# Side-chain swaps in a nanobody designed against glutathione S-transferase

The starting design was a 125-residue nanobody (VHH) with no reliable predicted placement on its target, a glutathione S-transferase from the Terrabacteria group. Nothing was measured in a lab: every structure and effect described here was computed.

Target sequence: MNTDPIYHITTRSDWRKARSSMLYHPSSLESEGFIHCSALNQVCSSARRHFYGQTGLVLLEIDPTVSGMKVQWENTTGGEELFPHLYGPLPVRAVLRVYDFPPNPDGNFSLPAGLPARGD

Starting nanobody: QVQLVESGGGSVQAGGSLRLSCVASGDTSSLKTMGWFRQAPGKEREGVAALITGIDITYYADSVKGRFTVSLDNAKNTVYLQMNSLKPEDTALYYCAAATSRAVYAFLRGNADYWGQGTQVTVSA

Structure prediction before any mutation:
């Protein structure tokens, strides 16, 4: 069982709504059936790929061991790299930390302060 | 096109068990979500159980969790609902359903592409 935290990038406004209802239910859960997450060492590349230059983002650090979490490590885009997908809404109690996640001046991303510089 | 045909319904006393079967035919390789719904007289149809084809992930309504098990036999294109510890409130017309997407929460709210005709389950006190 992999107990390392997994990570999810979303907007500050969507996270604020989730805190009010105690449950995070993004549109991908409805359209694709799961929430896109990353291992720590996948965060910045995922951010560049999907959020390049975008402001107003937060990075959620998630405990995958919370009861009821259905995490599947898979690739659904045809590549070989596996990503953690959460098949169900994310309960707010599973979120360990929330980091502001602004882009660098060049539009790429760096990990927030307080996270390891490299996945160990 | 996909056709779904249920069987295995019937009458049973409370505490008993039944196993429903649903045979899928046609373009079955397109199916990503399969599962079961039920409708009691005078009530809205509700999702009971679902699975995502190709991965070991299943979903259950709270009212049946721990008592019902959904499973798929790919070789027979058949989805099953094993119903144990049956209660009178489980009495309903049970439908098999399937969808071509993995949007399982939409599926469980009734957004399915294919539906069977239903099989009656009656649980007497």
């Amino acid at each position: 069982m992999n107990t390392d935290p997994i990570y999810h990038i979303t907007t500050r406004s969507d996270w604020r709504k989730a805190r009010s209802s105690m449950l995070y239910h993004p549109s991908s859960l409805e359209s694709e059936g799961f929430i896109h997450c990353s291992a720590l060492n996948q965060v910045c590349s995922s951010a560049r790929r999907h959020f390049y230059g975008q402001t107003g983002l937060v990075l959620l650090e998630i405990d995958p061991t919370v009861s009821g979490m259905k995490v599947q490590w898979e690739n659904t885009t045809g590549g070989e790299e596996l990503f953690p997908h959460l098949y169900g809404p994310l309960p707010v109690r599973a979120v360990l930390r929330v980091y502001d996640f602004p882009p660098n001046p060049d539009g790429n991303f760096s990990l927030p302060a307080g996270l390891p510089a490299r996945g160990d | 096109q996909v056709q779904l045909v249920e069987s295995g319904g019937g009458s049973v006393q409370a505490g008993g068990s039944l196993r429903l079967s649903c045979v899928a035919s046609g373009d079955t390789s397109s199916l990503k979500t399969m599962g079961w719904f039920r409708q009691a007289p005078g009530k809205e149809r509700e999702g009971v159980a679902a699975l995502i084809t190709g991965i070991d992930i299943t979903y259950y309504a709270d009212s049946v969790k721990g008592r019902f098990t959904v499973s798929l036999d790919n070789a027979k294109n058949t989805v099953y609902l094993q119903m144990n510890s049956l209660k009178p409130e489980d009495t309903a017309l049970y439908y098999c359903a399937a969808a071509t997407s993995r949007a399982v929460y939409a599926f469980l709210r009734g957004n399915a592409d294919y539906w069977g005709q239903g099989t009656q389950v009656t649980v007497s006190a």

Each variant was compared with the parent sequence, meaning the best design up to that point. Swaps always refer to the nanobody, whose residues are numbered sequentially along the chain rather than by an antibody scheme. CDR1, CDR2 and CDR3 are its variable loops.

## I57L and R102S

Combining I57L in CDR2 with R102S in CDR3 had a negative predicted effect. One swap moved a hydrophobic branch, and the other replaced a long, charged side chain with a short hydroxyl. Neither design had a dependable pose, so contacts could not explain the difference.

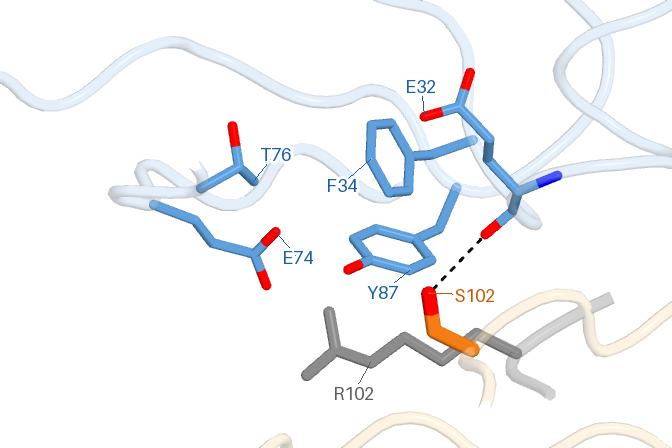
R102S near target Glu32, Glu74 and Tyr87, with the old side chain in gray, the new one in orange and target residues in blue. In every panel, a dashed line is a polar contact in that particular model; the description keeps to bonds found in a majority of the models.

## Y59F and V104W

With Y59F in CDR2 and V104W in CDR3, the predicted effect was positive, and a defined pose emerged. Phe59 rested against target Lys70. Trp104 lay against target Gly33 and Tyr87 and hydrogen-bonded to the Gly33 backbone.

Glycine leaves its backbone accessible, which plausibly suited tryptophan's broad ring and NH donor. The two swaps could not be credited separately, and both entered the parent sequence.

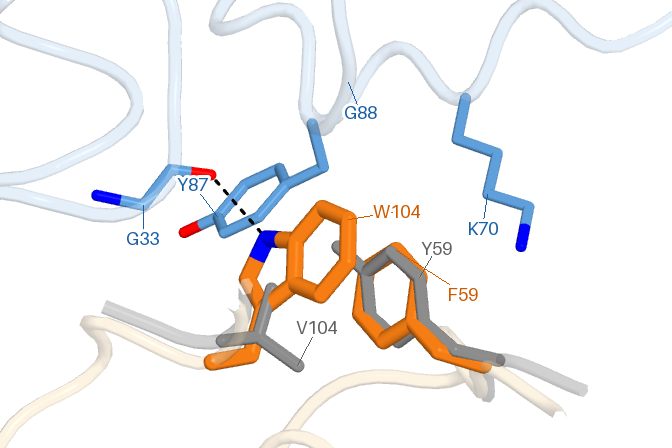
V104W and Y59F with target Gly33, Lys70, Tyr87 and Gly88.

## W104M and R109D

The CDR3 pair W104M and R109D had a strongly negative predicted effect, leaving no trustworthy pose. Methionine lacked the ring and the donor that Trp104 had offered target Gly33. Arg109 had formed a salt bridge with Glu30, in a target helix, and aspartate probably turned that attraction into repulsion.

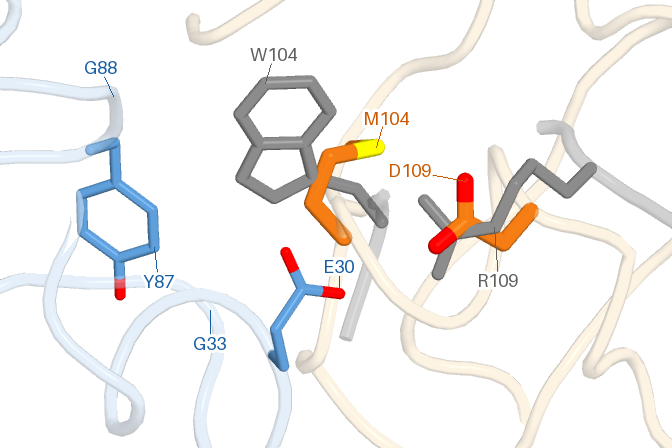
W104M and R109D with target Glu30, Gly33 and Tyr87.

## W104Q

On its own, W104Q gave a negative predicted effect, and the placement became uncertain. Glutamine can donate a hydrogen bond, but it is smaller and more flexible than tryptophan. A donor alone was apparently insufficient without the rigid surface that had covered target Gly33 and Tyr87.

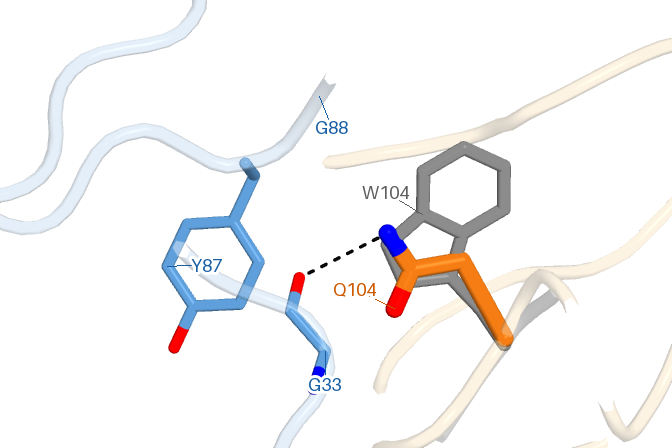
W104Q beside target Gly33, Tyr87 and Gly88.

## A103V and Y105W

The predicted effect was negative when A103V and Y105W were made together in CDR3. Ala103 had only grazed the target from Glu30 to Gly33, while Tyr105 had leaned on target His25 and Glu30. Both swaps added bulk, so crowding at either position may explain why the variant had no settled pose.

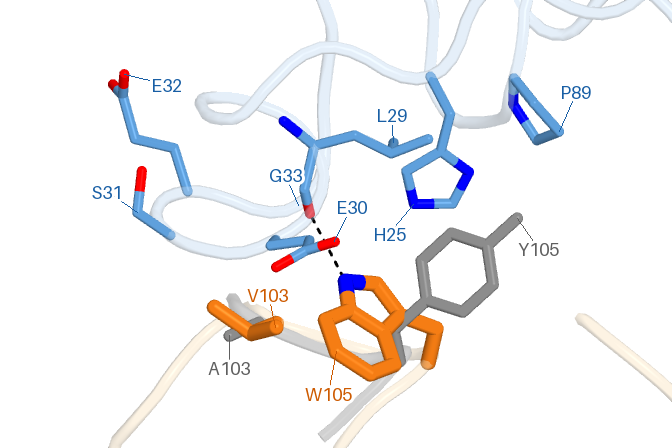
A103V and Y105W near target His25 and the stretch from Leu29 to Gly33.

## I57W

The single CDR2 swap I57W was negative in its predicted effect. Ile57 had nestled against target Tyr87, but with tryptophan the nanobody could not be reliably placed. Although aromatic rings often pair well, this space seemed better suited to a compact aliphatic side chain.

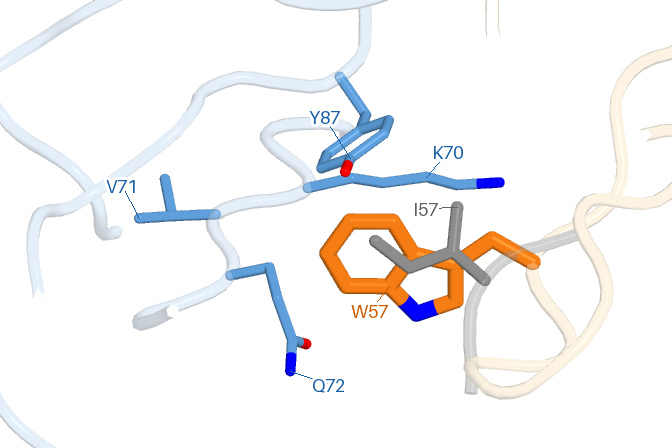
I57W with target Lys70, Val71, Gln72 and Tyr87.

## W104G and R109D

Pairing W104G with R109D produced a large negative predicted effect. Glycine removed the whole side chain that had met target Gly33 and Tyr87, and aspartate again replaced the salt-bridge partner of target Glu30 with a like charge. No dependable pose remained, and the contribution of each loss was unresolved.

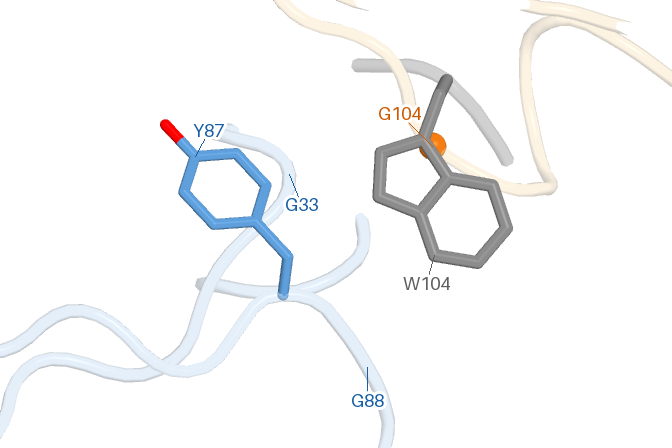
W104G, laid onto the parent sequence's pose, with target Gly33, Tyr87 and Gly88.

## R102Y

For R102Y alone, the predicted effect was strongly negative. Arg102 had made a salt bridge with Glu74, on a target strand, and a hydrogen bond to target Tyr87. Tyrosine kept some size and a polar tip, yet the pose became unreliable. Arginine's charge and flexible reach probably allowed it to serve both partners at once.

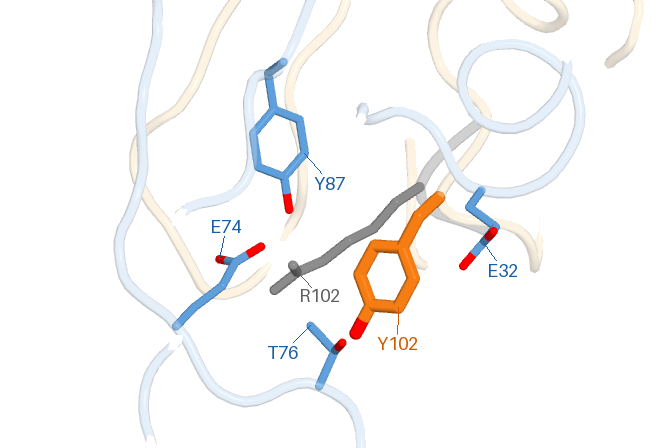
R102Y among target Glu32, Glu74, Thr76 and Tyr87.

## T58G

In CDR2, T58G brought a negative predicted effect and an uncertain placement. Thr58 had hydrogen-bonded to target Lys70 through its backbone, which glycine could in principle still do, so the contact alone did not explain the result. Threonine's branched side chain may have helped hold that backbone in a useful shape.

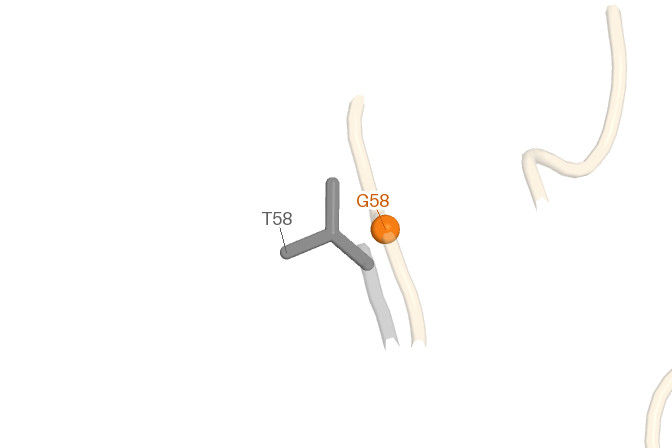
T58G, with no target residue close enough to be drawn.

## I52Y and W104H

A sharply negative predicted effect followed from I52Y in CDR2 together with W104H. Ile52 and Trp104 had both touched target Tyr87, and the variant lost its defined pose. Tyrosine may have crowded that area. Histidine, though still a ring with an NH, offered less surface than tryptophan to cover target Gly33.

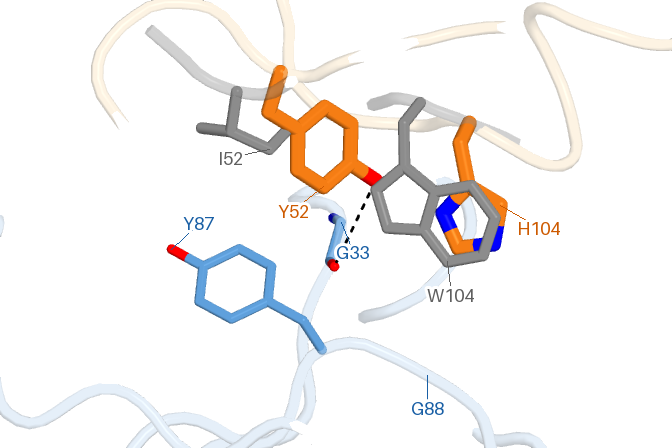
W104H and I52Y with target Gly33, Tyr87 and Gly88.

## I55N and R102H

The variant carrying I55N in CDR2 and R102H showed a negative predicted effect, although it kept a pose. Ile55 had sat against target Gln72 and Tyr87. Asn55 still touched Gln72 and gained hydrogen bonds to Glu74 and Tyr87.

His102, however, only brushed target Glu32, Gly33 and Tyr87, losing arginine's salt bridge and hydrogen bond. The new polar contacts apparently did not repay what the two swaps gave up.

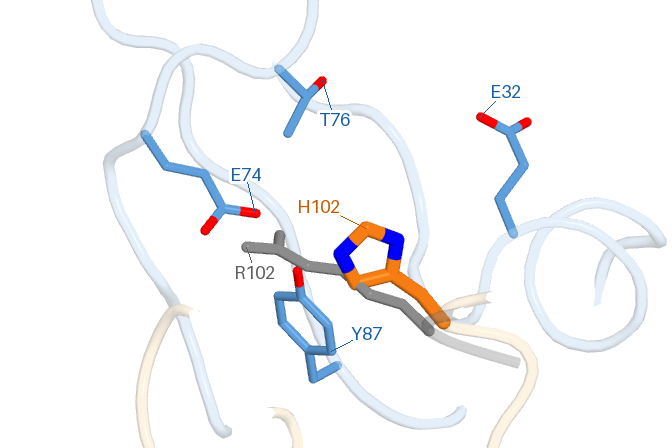
R102H with target Glu32, Glu74, Thr76 and Tyr87.

## I55M and A103P

Together, I55M and A103P had a markedly negative predicted effect, with no reliable placement. Methionine exchanged the branched shape that had fitted target Gln72 and Tyr87 for a more flexible chain. Proline restricts the backbone and removes its NH, so it may have distorted CDR3 between the contact residues Arg102 and Trp104.

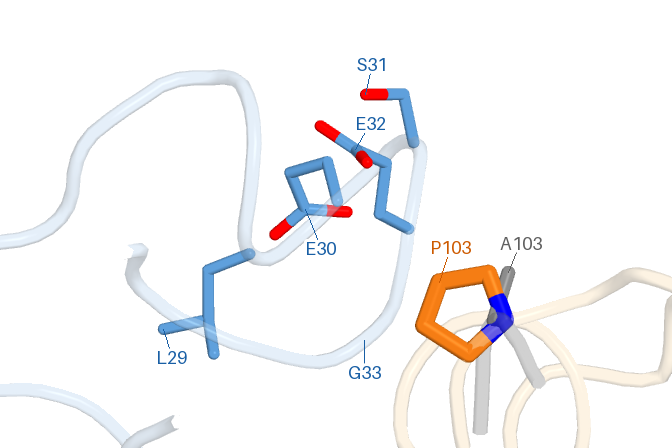
A103P, laid onto the parent sequence's pose, beside target Leu29 through Gly33.

## T28I and Y105R

The predicted effect of T28I in CDR1 plus Y105R was positive. Position 28 made no consistent target contact before or after. At position 105, tyrosine's contacts with target His25 and Glu30 gave way to an arginine that lay along Leu29 and formed a salt bridge with Glu30.

That made Y105R the likelier source of the gain, though it was not isolated. Both swaps were carried into the parent sequence.

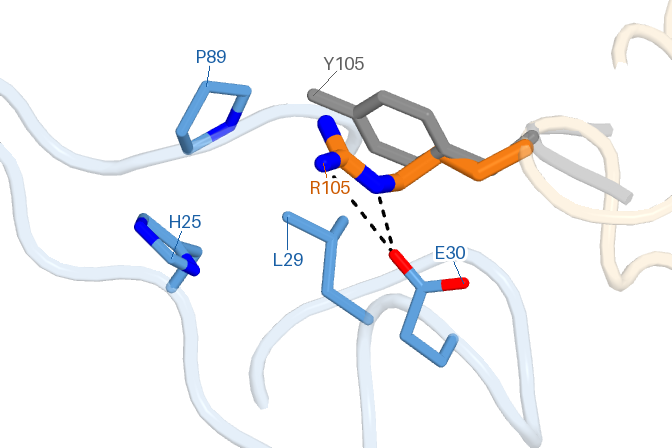
Y105R with target His25, Leu29, Glu30 and Pro89.

## T58W and F59V

Changing two CDR2 neighbors, through T58W and F59V, gave a strongly negative predicted effect. Thr58 had supplied the backbone hydrogen bond to target Lys70, and Phe59 had touched both Lys70 and Tyr87. Valine probably could not span that surface, and tryptophan may have disturbed the adjacent backbone. The pose was no longer dependable.

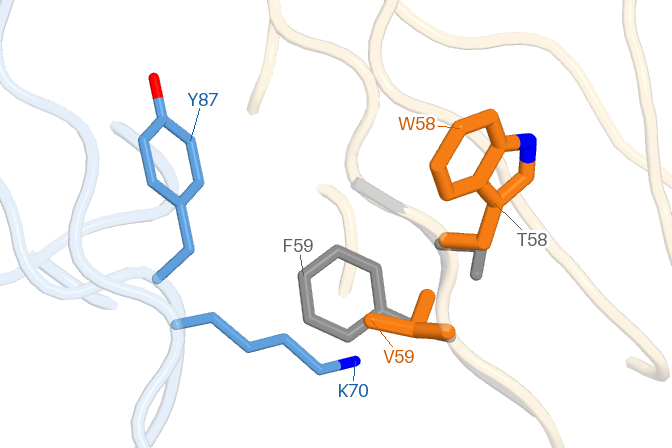
F59V and T58W, laid onto the parent sequence's pose, with target Lys70 and Tyr87.

## R102N and R105D

With R102N and R105D, the predicted effect was heavily negative and the placement unresolved. The parent sequence's salt bridges from Arg102 to target Glu74 and from Arg105 to target Glu30 were both removed. Asparagine is short and neutral, while aspartate was likely a poor neighbor for both the acidic Glu30 and the hydrophobic Leu29.

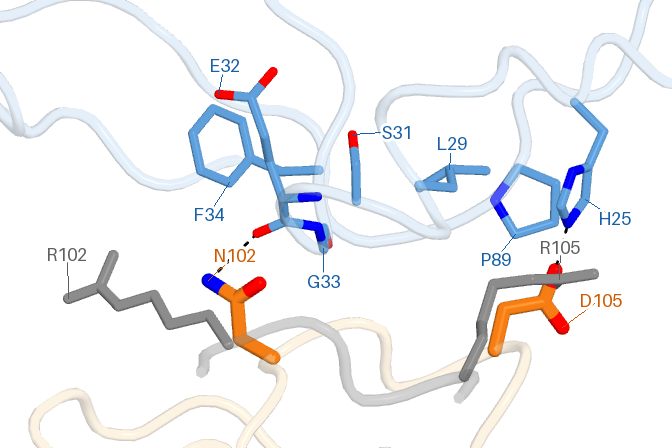
R102N and R105D with target residues including His25, Leu29, Glu32 and Gly33.

## R109T

By itself, R109T had a negative predicted effect. Arg109 had reached target Glu30 with a salt bridge, whereas Thr109 made no lasting target contact. This suggested that the long, positive side chain was useful in its own right, since even a neutral replacement carried a cost.

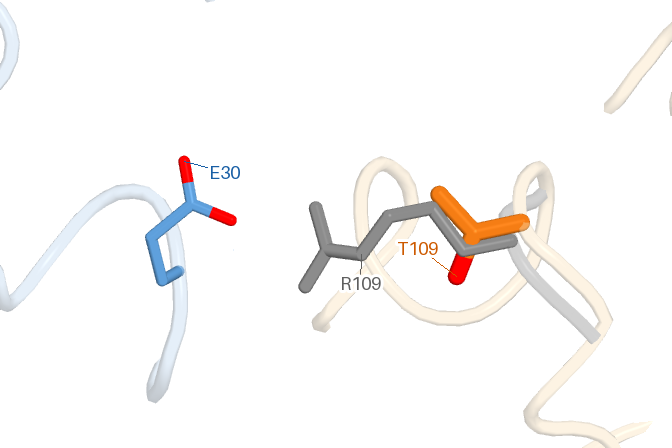
R109T and target Glu30.

## R105L

The lone swap R105L yielded a positive predicted effect and joined the parent sequence. Leucine gave up arginine's salt bridge with target Glu30 and settled against both Leu29 and Glu30.

A compact hydrophobic side chain plausibly matched Leu29 and the carbon portion of Glu30 better. Arg109 still paired with that glutamate, so a second positive charge may have added little.

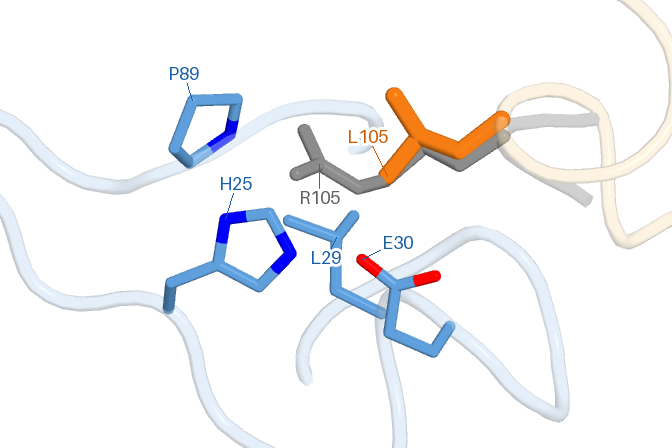
R105L with target His25, Leu29, Glu30 and Pro89.

## The resulting design

The best design overall carried T28I, Y59F, V104W and Y105L relative to the start, with position 105 passing through arginine. Its predicted interface was far better than the starting one, though only moderately confident, and whether it really binds remained unknown.

Final nanobody: QVQLVESGGGSVQAGGSLRLSCVASGDISSLKTMGWFRQAPGKEREGVAALITGIDITFYADSVKGRFTVSLDNAKNTVYLQMNSLKPEDTALYYCAAATSRAWLAFLRGNADYWGQGTQVTVSA

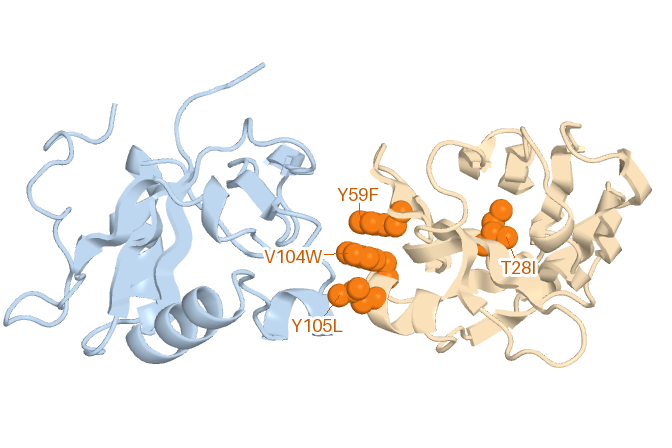
The whole final complex, with the target in pale blue, the nanobody in pale orange and side chains that differ from the start as orange spheres.

## What the predictions favored against this target

In CDR2, the predictions favored hydrophobic side chains around target Tyr87. Ile52, Ile55, Ile57 and Phe59 all touched that ring in the final design, with Ile55 also meeting Gln72 and Ile57 meeting Lys70. Threonine was preferred at position 58, whose backbone hydrogen-bonded to target Lys70.

In CDR3, they favored long, positive side chains at two positions: Arg102 for target Glu74 and Tyr87, and Arg109 for target Glu30. Position 104 did best with tryptophan, which covered target Gly33 and hydrogen-bonded to its backbone. Position 105 did best with leucine against target Leu29 and Glu30, even at the price of a salt bridge. Ile28 had no demonstrated role.

Single swaps argued against tryptophan at 57, glycine at 58, tyrosine at 102, glutamine at 104 and threonine at 109. Paired swaps gave less certain warnings against acidic residues near target Glu30, valine or proline at 103, a larger side chain at 52 and a smaller one at 59.